# Varying a nanobody against a Vitis ADP-ribosyl cyclase

The starting design is a 121-residue nanobody modelled against a largely hydrophobic set of strands in ADP-ribosyl cyclase/cyclic ADP-ribose hydrolase from Vitis.

Target sequence, possibly a single domain: MAFANPQSQRASSSSSSSSISIRGWNYDVFLSFMGMMKSYQEEKRLQQNFQKAIEESRICLIILSENYARSRRCLEELTKIMDCREQIGKLVFPIFYHVEPLHVREQIRSFGEALADHERNADHEEGRRKIEKRRATLTMVAGITGWWLKNR

Starting nanobody: EVQLVESGGGVVQPGGSLRLSCAASGFNISGFLMYWYRQAAGIERELIASIFPGGGTSYVDSVKGRFTISRDNSENTMYLQMNSLRAEDTGLYYCAAIDLARLLRDHRRYWGQGTLVTVSS

Folding the sequences together gives this model.
């Protein structure tokens, strides 16, 4: 998810906390995360254009939470983000959100379970190739210096 | 009540230096992604430097080696040291902050009003 528009934050003093919804702008920050009810409207708005949103953002934040790999959409976002990092030098910052970096790097625990479920549902060779790419991408993102949020 | 206030802008000659400050109130910056962006006349805003919790920094190529972003958590303030200034560094400089610890709950981002930097002979 990309943040698109900063002007509302400046509500006369950067005091945006009262009533202003925060929106990034095209060359700002894209947020990749496993969302539930409270983020569905923003995800719907960006759903069809997430590749473009990623390309146009200056920084991609990846919230690697327990359920991140459960979402095929998140894994597609991750692949695009890491492709952009390689191709155009996209700035990428992983946040290990109450998840050890090792779990992501080795695809174990919740990440291993999620990928195993995706593998069981793969019925084509192309589907298997996608899963192999996802594992490699998770290993790569876990090698980027990021922030491990241990406390809850 | 949450505010980011930039200061330190001014007029400086090419090759000169300026130090920008971004003072935060209403929140503790230690858990935030903090960054600077600039906007020259007629050009879209450009993110130029960022600093993460734990001190990791990132810069765009045009300022790398000349600008240094830093933070002082005890003063709740982020800084941008700008050295070897060039005419193309002229613009309005804004700071911004994102609460990394609350990202799954709150996508709120805070912005300053900007401080003007003019590099001219």
């Amino acid at each position: 998810m990309a943040f698109a528009n900063p002007q509302s934050q400046r509500a006369s003093s950067s005091s945006s906390s009262s009533s202003i919804s925060i929106r990034g702008w095209n060359y700002d920050v894209f947020l990749s995360f496993m969302g539930m009810m409270k983020s569905y409207q923003e995800e719907k708005r960006l759903q069809q254009n997430f590749q473009k949103a990623i390309e146009e953002s200056r920084i991609c934040l990846i919230i690697l939470s327990e359920n991140y790999a459960r979402s095929r959409r998140c894994l597609e976002e991750l692949t695009k983000i890491m492709d952009c990092r390689e191709q155009i030098g996209k700035l990428v910052f992983p946040i290990f959100y109450h998840v050890e970096p090792l779990h992501v790097r080795e695809q174990i625990r919740s990440f291993g379970e999620a990928l195993a479920d995706h593998e069981r549902n793969a019925d084509h060779e192309e589907g298997r190739r996608k899963i192999e790419k996802r594992r490699a991408t998770l290993t790569m993102v876990a090698g980027i210096t990021g922030w491990w949020l241990k406390n809850r | 009540e949450v505010q980011l206030v930039e200061s330190g802008g001014g007029v400086v000659q090419p090759g000169g230096s300026l130090r920008l400050s971004c003072a935060a109130s209403g929140f503790n910056i230690s858990g935030f992604l903090m960054y600077w962006y600039r906007q020259a006349a007629g050009i879209e805003r450009e993110l130029i430097a960022s600093i993460f919790p734990g001190g990791g920094t990132s810069y765009v190529d045009s300022v790398k080696g000349r600008f240094t972003i830093s933070r002082d958590n005890s003063e709740n303030t982020m800084y941008l040291q700008m050295n070897s200034l060039r005419a193309e560094d002229t613009g309005l400089y804004y700071c911004a902050a994102i609460d990394l610890a609350r990202l799954l709950r709150d996508h709120r981002r805070y912005w300053g009003q900007g401080t003007l930097v003019t590099v001219s002979s």

Numbering is sequential along each chain, without an antibody scheme. The binder's CDR3 loop lays L100, L103 and L104 across target L31, F33, I63, I95, Y97 and W147. CDR2 meets target F93 and W147, CDR1 meets L61, and the framework rests against target W25, R58 and I59.

All structures here are computed, and every effect on binding is estimated from the modelled interface, without measurement. Each step changes the current lead, meaning the best design so far.

## Step 1: G31L+R109L

Binder G31 in CDR1 grazes target W147, while R109 in CDR3 lies against target F3. With leucine at both positions, predicted affinity falls sharply. The variant cannot be placed reliably, so no contacts explain the loss and neither change can be singled out. The starting design remains the current lead.

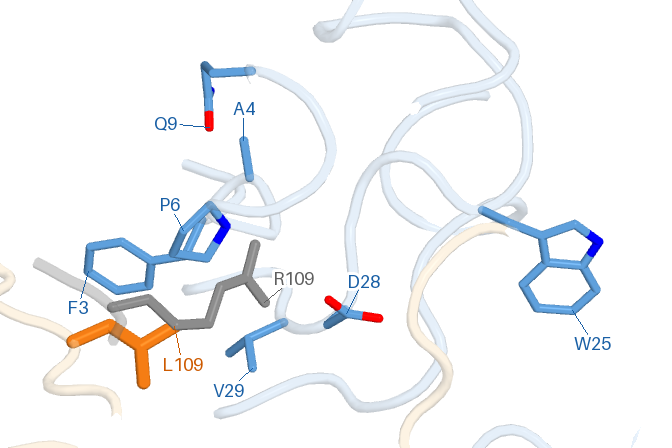
R109L near target F3, W25 and D28, with the old side chain gray, the new one orange and target residues blue. These views use one predicted model apiece and draw its polar contacts as dashes; only those that persist from model to model count as bonds in the text.

## Step 2: Y35H+R109N

Binder Y35 in CDR1, which only brushes target V29, becomes histidine, and R109, against target F3, becomes asparagine. The modelled interface improves, making this the current lead. The nanobody repositions: H35 brushes target I59, N109 keeps the F3 contact, and binder H107 leaves target L31. A compact polar residue may suit position 109, but the two effects are not separated.

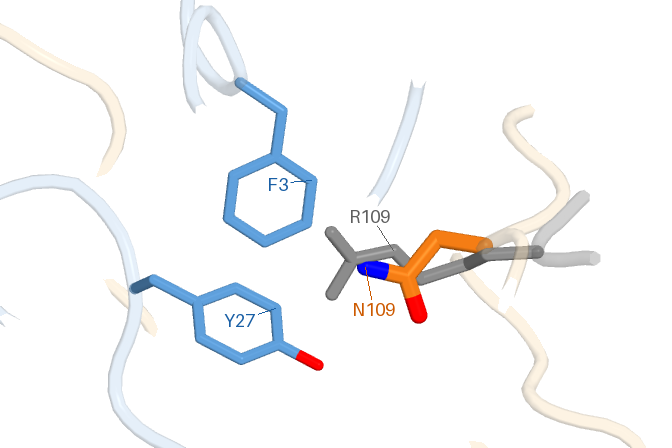
R109N beside target F3 and Y27, with the old binder overlaid on the new pose.

## Step 3: P53Y+L103F

Aromatic rings replace P53 in CDR2, which touches target W147, and L103 in CDR3, which touches target L31 and I63. The pair is predicted to impair binding severely and is dropped. No dependable arrangement emerges. Either ring could crowd a site already filled by a smaller side chain.

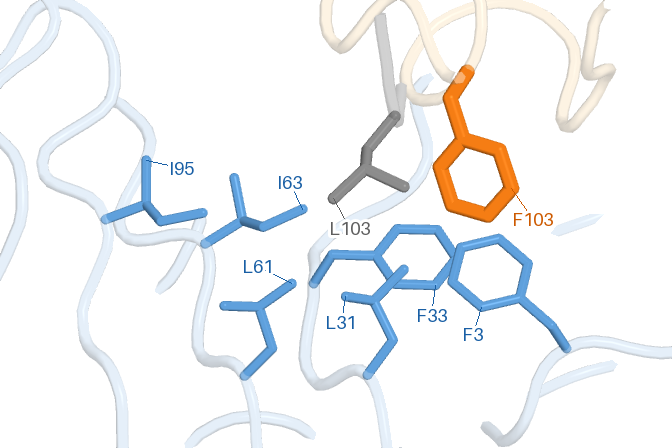
L103F among target L31, F33, L61 and I63.

## Step 4: F52T+S58N

In CDR2, F52 spans target I59, L91 and F93, while S58 just reaches L91. Changing them to threonine and asparagine makes predicted affinity fall steeply, so the current lead stands. The new placement is uncertain. Threonine probably covers this hydrophobic patch poorly, though S58N may contribute.

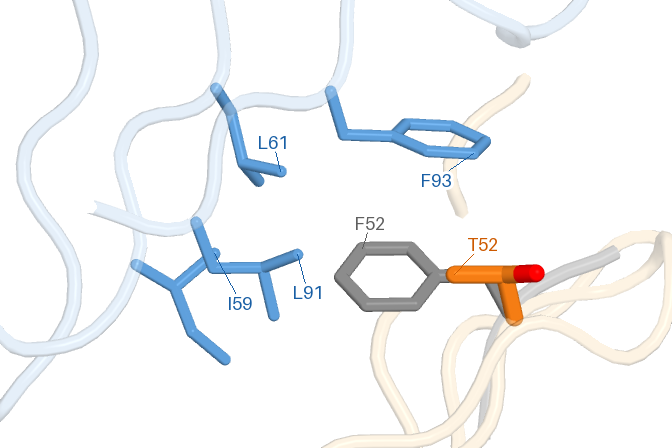
F52T near target I59, L91 and F93, with the variant overlaid on the earlier pose.

## Step 5: F52M

Methionine alone now replaces the binder ring that bridges target I59, L91 and F93. The modelled interface deteriorates, and F52 stays. In the altered pose, M52 retains only F93, although framework Y37 gains target D28. A flexible chain seems less able than a broad ring to span this patch, even when it is hydrophobic.

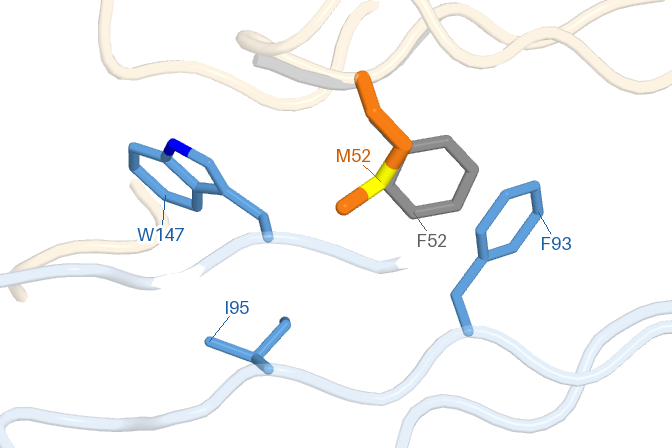
F52M near target F93, I95 and W147, with the old binder overlaid on the new pose.

## Step 6: H35Y

Binder H35, in faint contact with target I59, returns to tyrosine. Predicted affinity falls a long way, and the current lead keeps histidine. Y35 finds no stable partner as the nanobody moves and framework L47 settles against target R58. In this sequence, the larger ring may favor a poorer seating.

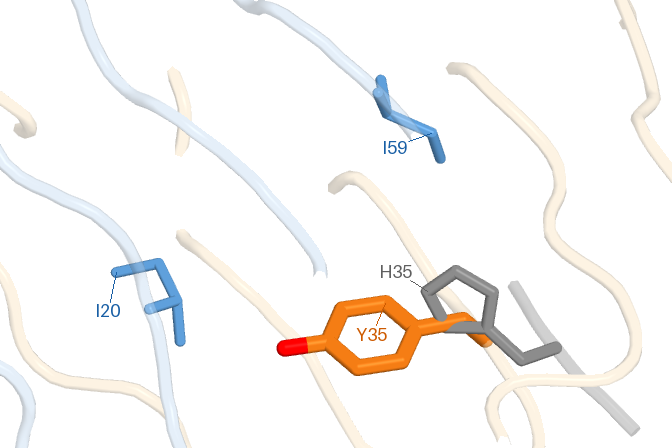
H35Y with target I20 and I59.

## Step 7: S58M+R108H

Both changes involve marginal contacts: binder S58 skims target L91, and R108 in CDR3 skims target S8. Together they are predicted to impair binding greatly, and neither is kept. The complex has no well-defined geometry, and the light original contacts do not explain so large a loss.

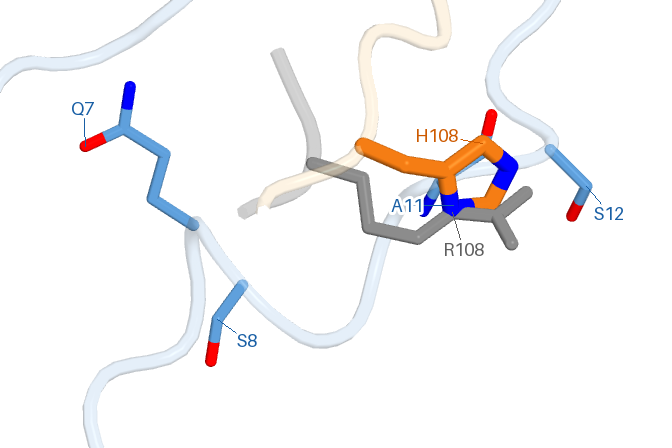
R108H near target Q7, S8 and A11, with the variant superimposed on the earlier pose.

## Step 8: P53I

Binder P53, resting on target W147, becomes isoleucine. A large fall in predicted affinity follows, so proline stays. The variant has no trustworthy placement. Proline's compact ring and restricted backbone may shape CDR2 in a way that isoleucine, like tyrosine earlier, cannot.

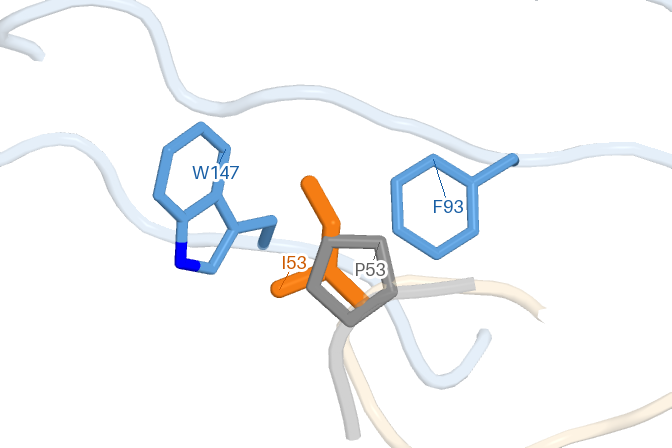
P53I beside target F93 and W147, with the variant superimposed on the earlier pose.

## Step 9: D106Y+N109M

In CDR3, D106 has no lasting target partner, and N109 touches target F3. With tyrosine and methionine in their places, predicted affinity falls far below that of the current lead, which is retained. The binding arrangement is unresolved. Exchanging small polar residues for bulkier, greasier ones might disturb the loop.

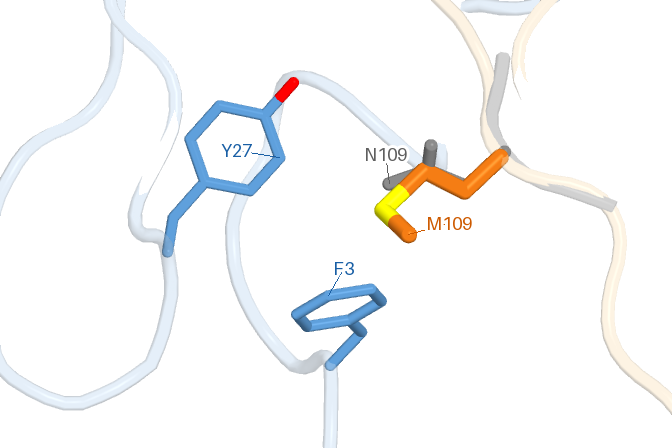
N109M near target F3 and Y27, with the variant placed in the earlier pose.

## Step 10: D106P

Proline replaces binder D106, which makes no consistent contact with the target. The change is predicted to impair binding and is set aside. P106 also lacks a partner, but the nanobody moves and its L100 loses target I95. Constraining the backbone here probably affects packing elsewhere in CDR3.

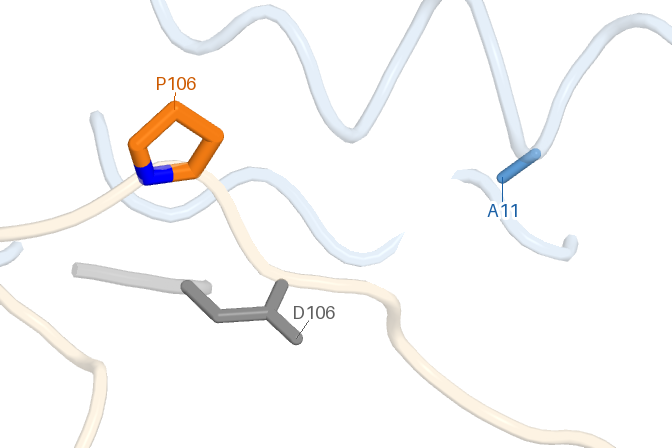
D106P with target A11.

## Step 11: R108P+N109A

Binder R108 lightly touches target S8, and its neighbor N109 meets target F3. Substituting proline and alanine is predicted to impair binding heavily, leaving the current lead in place. No reliable complex is available to inspect. A stiffened loop, reduced contact with F3, or both could be responsible.

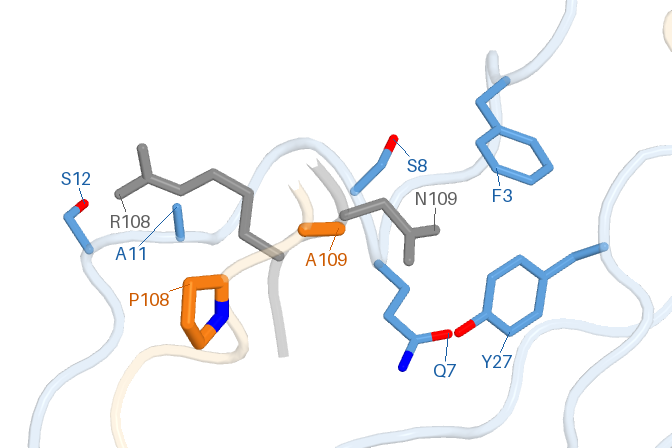
R108P+N109A near target F3, S8 and Y27, with the variant placed in the earlier pose.

## Step 12: A101Y

A101 in CDR3 makes a backbone hydrogen bond to target Y97 and nestles against W147 and L149. With tyrosine here, the modelled interface deteriorates badly, so alanine is kept. Y101 retains only L149. As the nanobody reseats, its F52 loses target I59 and its L100 loses target I95, while framework L47 gains target R58. The ring is probably too large to let the backbone approach closely.

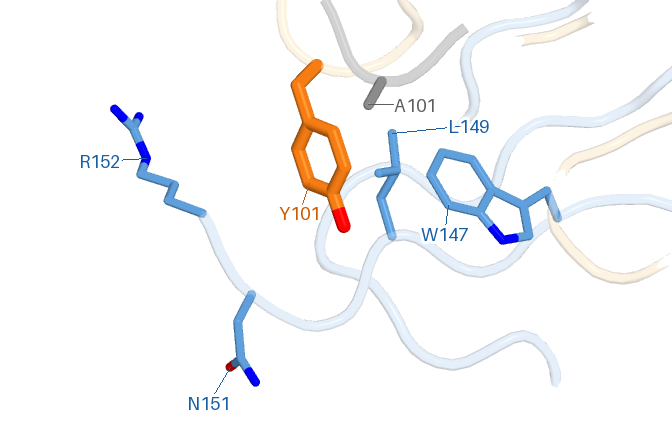
A101Y among target W147, L149, N151 and R152.

## Step 13: H35Y+L103V

Binder H35, just within reach of target I59, becomes tyrosine, while L103, against target L31 and I63, shortens to valine. Predicted affinity rises, and both changes enter the current lead. In the adjusted pose, Y35 contacts target W25 and V29, V103 contacts target I63 and Y97, and binder P53 gains target F93.

This variant differs from that of step 6 only by L103V, so valine makes the difference when Y35 is present. The shorter side chain may allow a seating in which the tyrosine finds partners. A change that fails alone can still belong in a favorable combination.

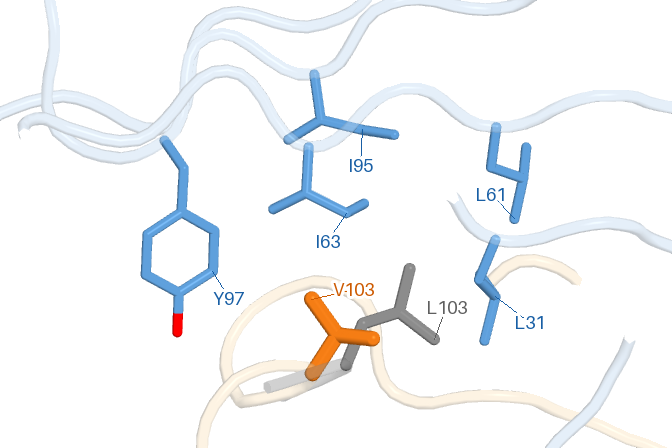
L103V among target L31, I63, I95 and Y97.

## Step 14: F52M+H107F

Binder F52 covers target I59, L91 and F93, and H107 in CDR3 leans on target F33. The modelled interface deteriorates greatly with methionine and phenylalanine, and the pair is discarded. M52 now meets target F93, G146 and W147, while F107 meets target V29 and L31.

The rearrangement spreads: binder L47 gains target I59, and binder S50 and S58 gain F93, but binder L33, Y35 and P53 lose target L61, V29 and F93, respectively. The new contacts apparently fail to compensate. F52M was unfavorable alone, though its share here is unknown.

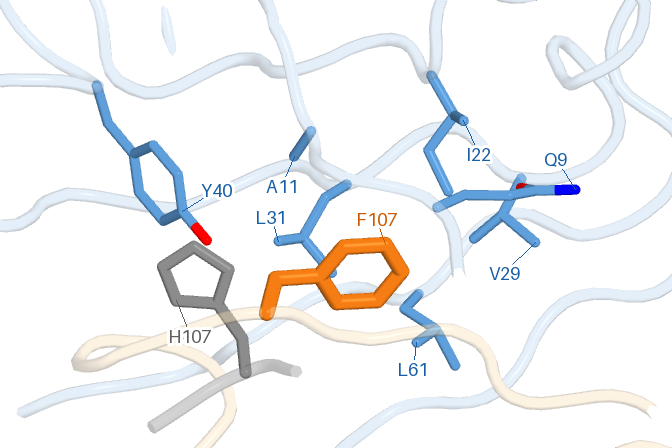
H107F near target I22, V29 and L31.

## Step 15: R105E

R105 in CDR3 sits close to target R152, another positive residue, and glutamate reverses the binder's charge there. This is predicted to improve binding, and the variant becomes the current lead. E105 forms no persistent contact, while the pose adjusts and framework W111 gains target P6. With no salt bridge evident, relief of repulsion is the likely reason.

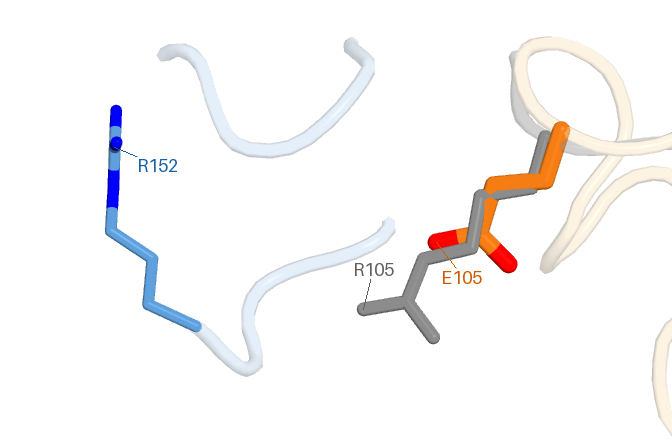
R105E with target R152.

## Step 16: G31M+N109V

Methionine replaces binder G31, at the edge of target W147, and valine replaces N109, against target F3. Predicted affinity falls substantially, and neither change is carried forward. M31 does engage W147, but in the displaced pose binder A101 loses it, and V109 merely grazes target Q9. The added contact may cost more useful ones, though the changes cannot be judged separately.

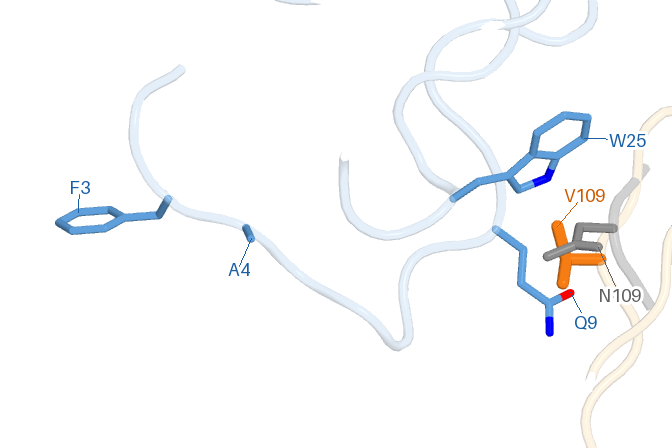
N109V near target F3, Q9 and W25.

## The final design

The best design is the lead from step 15, with predicted affinity far above the start. It carries L103V+R105E+R109N, with position 35 back at its original tyrosine, and its interface is modelled with confidence.

Final nanobody: EVQLVESGGGVVQPGGSLRLSCAASGFNISGFLMYWYRQAAGIERELIASIFPGGGTSYVDSVKGRFTISRDNSENTMYLQMNSLRAEDTGLYYCAAIDLARVLEDHRNYWGQGTLVTVSS

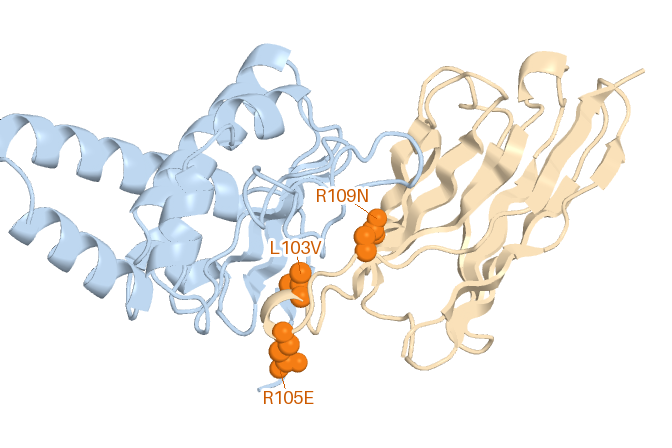
The final complex, with the target pale blue, the binder pale orange and side chains that differ from the start as orange spheres.

## What this target wants from a binder

The predictions favor closely fitted hydrophobic coverage of the target's strands. In CDR2, aromatic F52 spans target I59, L91 and F93, and compact P53 meets F93 and W147. In CDR3, L100 covers target I95 and W147, short V103 fits against target I63 and Y97, and L104 shares those partners and adds F33. Small A101 preserves a backbone hydrogen bond to target Y97. CDR1 adds L33 against target L61 and Y35 against target V29, with tyrosine favored in the company of V103.

Around this core, the models favor a small polar asparagine at binder position 109 beside target F3, and glutamate over arginine at 105, where arginine approaches target R152. Binder H107 contacts target I22 and F33, while framework Y37 and R45 engage target D28 through a hydrogen bond and a salt bridge.

The predictions argue against bulk at binder position 101, replacing F52 or P53, and proline at 106. Larger residues at 31, replacements of R108 and hydrophobic residues at 109 also fare poorly, though each appears only in paired changes. Overall, the favored side chains preserve the fit of the whole hydrophobic surface and keep like charges apart.